# A nanobody interface with a clostridial DUF5615 protein

Target, a DUF5615 domain-containing protein from Clostridia (possibly one domain of it): MNFVADESVDRDIVIAIRSSGHMVTYVAEMEPGITDEVVLNLANKLQAVLITSDKDFGEIVFRQGRVAAGVVLVRLMALSQETKARLVAGELNKHLDELRGAFSVITRNRLRIRKMR

Starting nanobody (VHH): QVQLQESGGGLVQAGGSLRLSCAASGRTIENLIIGWFRQAPGKEREFVAAVMAIIGRTYYADSVKGRFTISRDNAKNTVFLQMNSLKPEDTAVYYCAGMELNGNPRREEYYAYWGKGTQVTVSS

The site combines helical target residues such as M30, L42, K45 and L46 with a strand carrying V24 and T25 and a loop carrying E31. From the nanobody's CDR2, M52, I54 and I55 rest against the L42–L46 stretch, and R57 pairs with target E31. From CDR3, L101 meets target T25 and L46. Binder M52, Y59 and P105 surround target M30.

Numbering runs sequentially along each chain, with no antibody scheme. All structures and outcomes here are computed, and it would take experiments to confirm them. Mutations are always in the nanobody, and each variant is compared with the baseline, the best design up to that point.

## The surface around target R18, E29 and M30

The first variant combines E100W and N102K in CDR3. Binder E100 only grazes target M23, while N102 lies lightly against R18, M23, V24 and E29. The variant ranks worse, and the model cannot place it reliably. A bulky indole may be hard to fit, or lysine may be repelled by target R18, but the two effects cannot be separated.

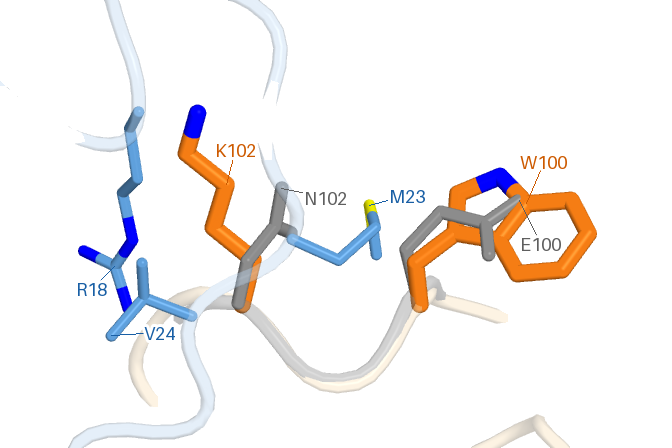
E100W and N102K, overlaid on the earlier pose near target R18, M23 and V24, with old side chains in gray, new ones in orange and target residues in blue. These views use one predicted model apiece and draw its polar contacts as dashes; only those that persist from model to model count as bonds in the text.

Y59D and N102R come next, replacing a CDR2 ring that lies on target M30 and the same lightly engaged asparagine. By the model, this pair is far less likely to bind, and no dependable pose emerges. Aspartate plausibly removes cover from M30 while bringing negative charge near target E31. The arginine could also contribute.

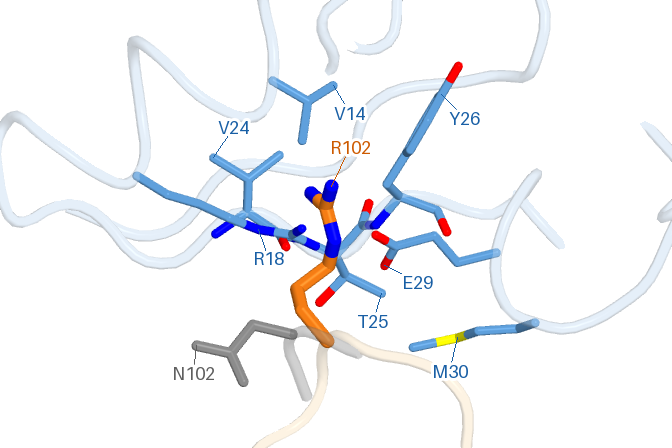
N102R, overlaid on the earlier pose among target residues including R18, V24, E29 and M30.

Another variant pairs M52F with N104R. Binder M52 sits against target M30 and L42, and N104 just brushes E29. The result ranks far worse, with its position on the target uncertain. A rigid ring may not fit where methionine can bend, though the arginine is not excluded as the cause.

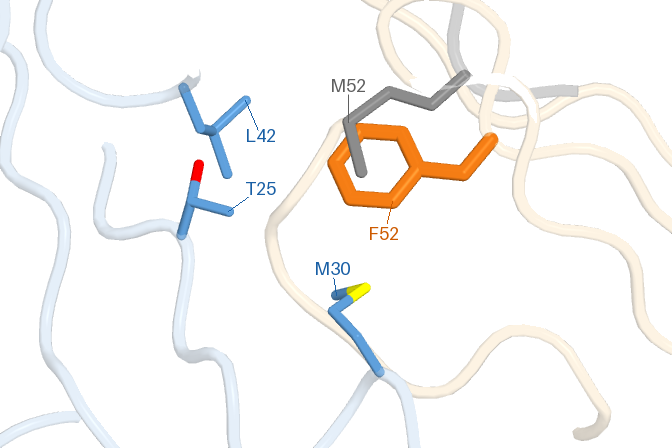
M52F with target T25, M30 and L42.

N102L changes only the asparagine that skims target R18, M23, V24 and E29. The model judges it much less likely to bind and settles on no clear arrangement. Leucine is close to asparagine in size but its side chain cannot form hydrogen bonds, which may matter beside charged residues. Even a lightly touching position can be sensitive.

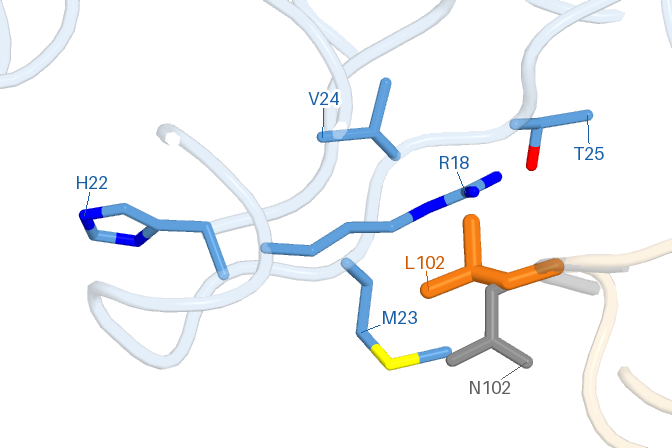
N102L, overlaid on the earlier pose near target R18, H22, M23, V24 and T25.

N102Y puts an aromatic ring at that same marginal position. It ranks about level with the baseline and is not kept. Y102 rests against target R18, and binder Y59 gains contact with E31. Since tyrosine is tolerated, bulk alone is an unlikely explanation for the leucine result. An uncharged side chain with a polar group may be what suits this spot.

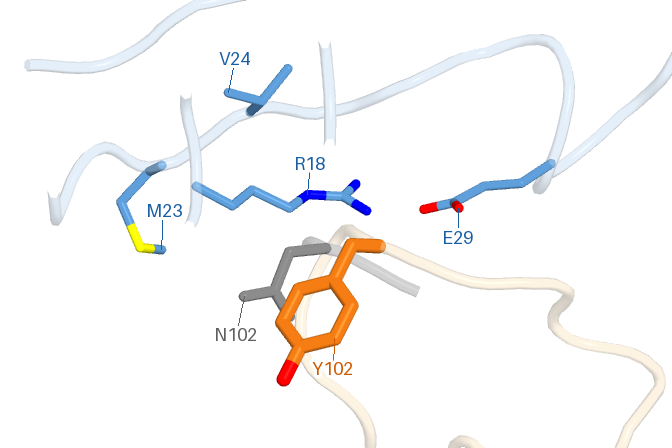
N102Y with target R18, M23, V24 and E29.

## CDR2 along the L42 helix and the E31 loop

I55N replaces an isoleucine that nestles against target L42 and K45. This variant ranks far worse, and its pose is unresolved. Leucine and the aliphatic stem of lysine offer a greasy surface, on which a polar amide would probably shed water without finding a good hydrogen-bond partner.

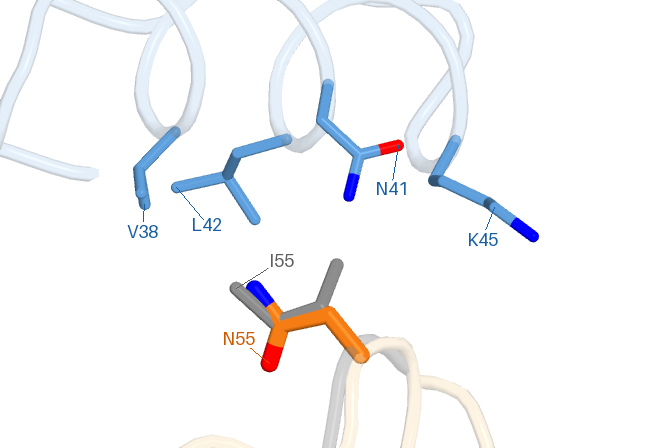
I55N, overlaid on the earlier pose near target V38, N41, L42 and K45.

R57D and L101V alter two loops at once. Binder R57 forms the salt bridge with target E31, while L101 touches L46 and hydrogen-bonds to T25 through the backbone. Predicted binding becomes far less likely, with no trustworthy pose. Aspartate would face a like charge at E31, and the shorter valine might not reach L46. Either could be responsible.

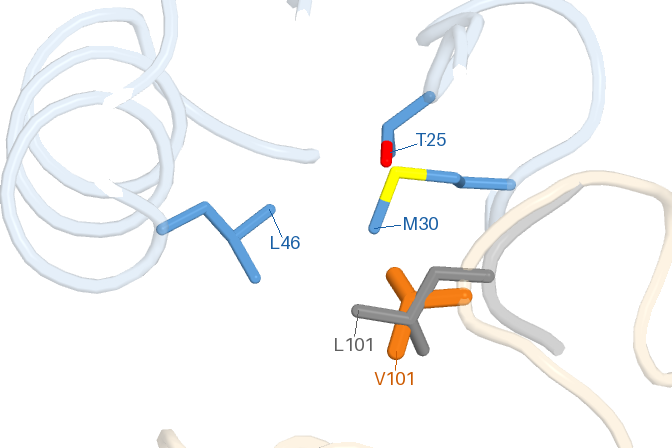
L101V with target T25, M30 and L46.

R57Y, on its own, exchanges the arginine paired with target E31 for tyrosine. It ranks better and becomes the baseline. Y57 lies against E31 and also reaches target I34 and V38. The ring's broad face probably covers enough nonpolar surface to outweigh the lost salt bridge, since charge pairs often contribute little when water competes for them.

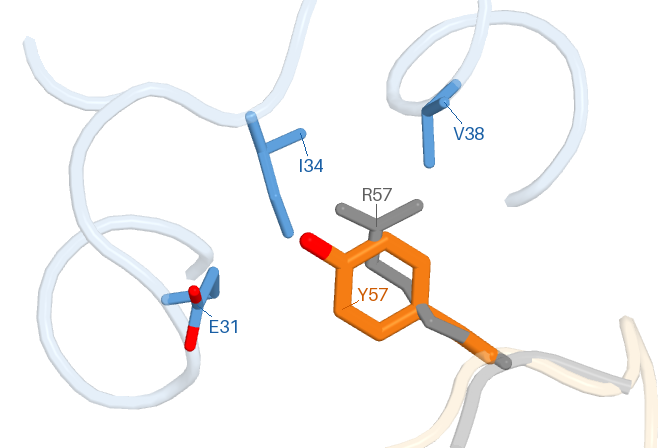
R57Y with target E31, I34 and V38.

## The CDR3 backbone beside target E29

G103Y adds a side chain to a glycine that, in the new baseline, makes a backbone hydrogen bond to target E29. By the model, the variant is much less likely to bind. Y103 only skims E29, the hydrogen bond is gone, and binder P105 loses its contact with M30. The loop may need glycine's small size or backbone freedom to lie close to the target.

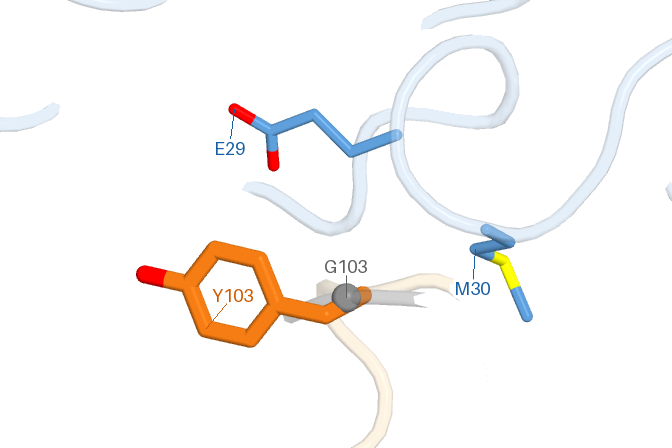
G103Y near target E29 and M30, with the old binder overlaid on the new pose.

G103K replaces the same hydrogen-bonding glycine with a flexible, positively charged residue. It ranks far below the baseline. K103 makes only glancing contact with target E29 and M30. Elsewhere, binder M52 comes away from L42, Y57 from I34 and P105 from M30. Opposite charges yield no salt bridge here, and the spread of losses suggests that a side chain at 103 shifts the whole nanobody.

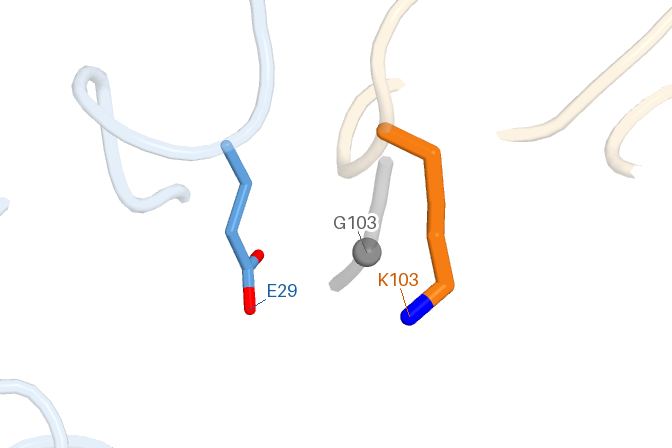
G103K with target E29.

I33V, which shortens a CDR1 residue at the fringe of target M30, is then combined with G103Y at the E29 hydrogen bond. The pair ranks far worse, and the model finds no convincing placement. G103Y already has a large cost alone, so this says little about valine except that it does not rescue the variant.

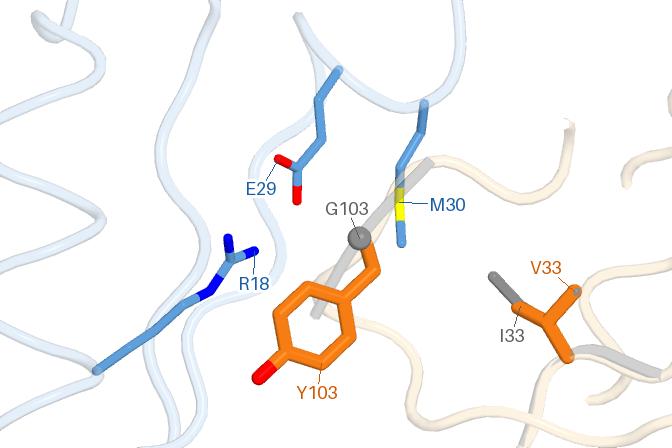
G103Y and I33V, overlaid on the earlier pose near target R18, E29 and M30.

## In and around the hydrophobic patch

A53V in CDR2 and Y110F in CDR3 change residues that have no consistent contact with the target. The model finds this variant more likely to bind, and both mutations join R57Y in the baseline. Neither new side chain engages the target steadily, so the contacts do not explain the gain. An effect on loop shape is possible, but neither mutation can be credited individually.

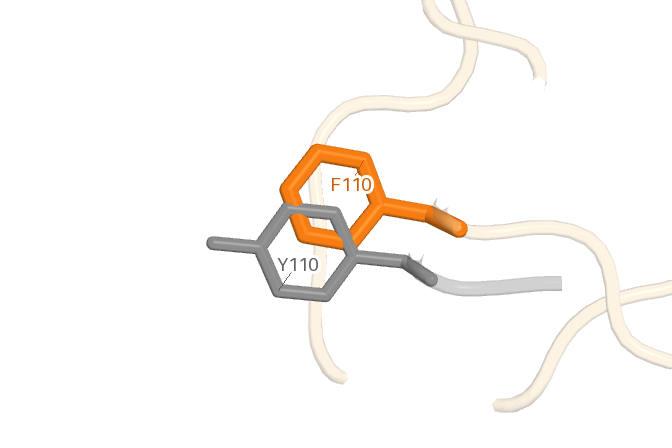
Y110F, with no target residue near enough to be drawn.

I54F and E100Y introduce two aromatic rings. Binder I54 leans on target K45 and L46, whereas E100 has no lasting target contact in this baseline. The ranking falls sharply, and no reliable pose remains. Phenylalanine may fit poorly against the helix. However, both variants with an aromatic residue at 100 rank worse, so that position is also suspect.

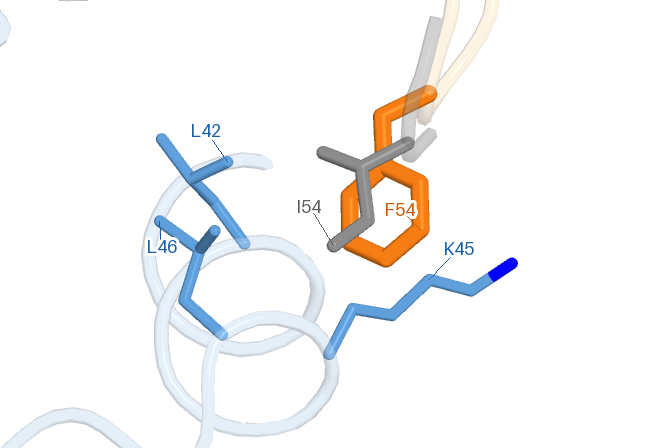
I54F with target L42, K45 and L46.

Y57R restores the original arginine in place of the ring on target E31, I34 and V38, while G103L replaces the glycine bonded to E29. This combination is far less likely to bind, by the model, which cannot position it with confidence. Both mutations probably contribute: arginine ranks below tyrosine at 57, and the other side chains tried at 103 are costly.

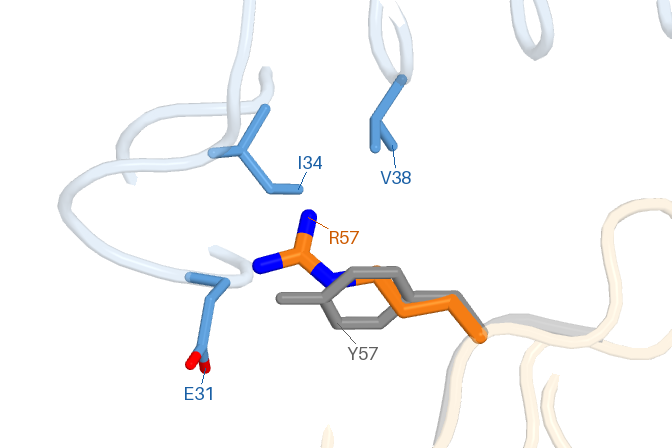
Y57R, overlaid on the earlier pose near target E31, I34 and V38.

L101W enlarges the CDR3 leucine that sits against target T25 and L46. The variant ranks much worse and has no well-defined pose. Tryptophan is probably too large for the space between strand and helix. The earlier variant containing L101V also fits a preference for leucine's size, though R57D clouds that comparison.

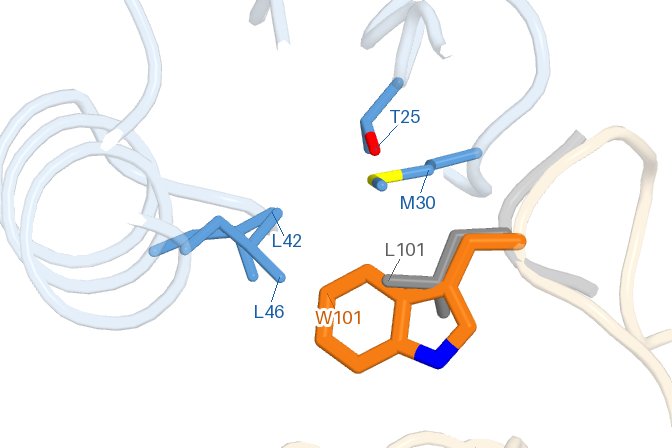
L101W with target T25, M30, L42 and L46.

M52L swaps a methionine that, in the current baseline, packs only against target L42. It ranks better and is carried forward. L52 touches both M30 and L42. A compact, branched side chain probably fills this space with less flexibility to lose on binding. That reading also fits the poor showing of the variant containing the larger F52.

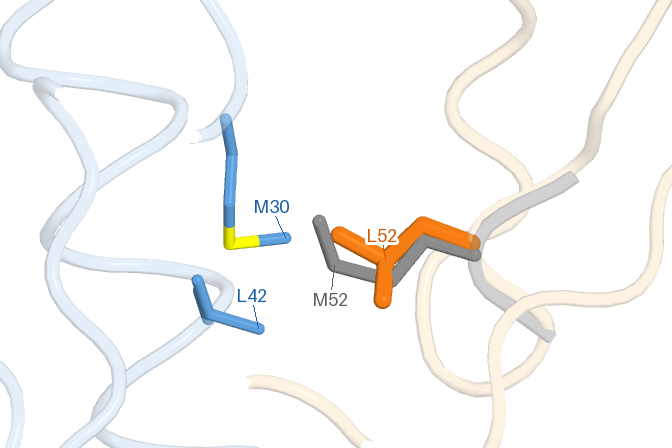
M52L with target M30 and L42.

## The resulting complex

The best design overall carries M52L, A53V, R57Y and Y110F. It ranks far better than the starting nanobody, and its interface is predicted with confidence.

Final sequence: QVQLQESGGGLVQAGGSLRLSCAASGRTIENLIIGWFRQAPGKEREFVAAVLVIIGYTYYADSVKGRFTISRDNAKNTVFLQMNSLKPEDTAVYYCAGMELNGNPRREEFYAYWGKGTQVTVSS

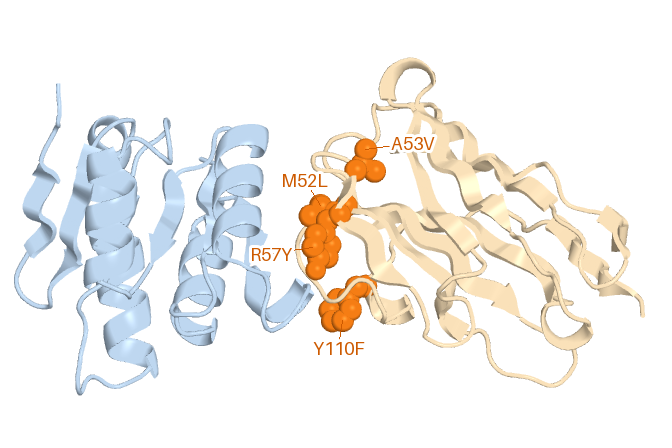
The whole final complex, with the target in pale blue, the binder in pale orange and the side chains that differ from the start as orange spheres.

## What this target wants from a binder

The predictions favor medium-sized aliphatic side chains over the hydrophobic patch. Binder L52 spans target M30 and L42, I54 covers K45 and L46, I55 meets N41, L42 and K45, and L101 lies against T25 and L46. Binder I33 and P105 complete the cover of M30.

At the E31 loop, the model prefers tyrosine to arginine at 57, where the ring also reaches I34 and V38, while Y59 adds contact with E31. Beside target E29, it favors glycine at 103 with its backbone hydrogen bond. Position 102 accepts asparagine or tyrosine, and V53 with F110 is favored as a pair, without steady target contact.

The clearest changes to avoid are a side chain at 103, asparagine at 55, tryptophan at 101 and leucine at 102. Aromatic rings at 52, 54 or 100, aspartate at 57 or 59, and positive charge at 102 or 104 also appear in variants that rank worse, but only alongside other mutations, so those warnings are less certain.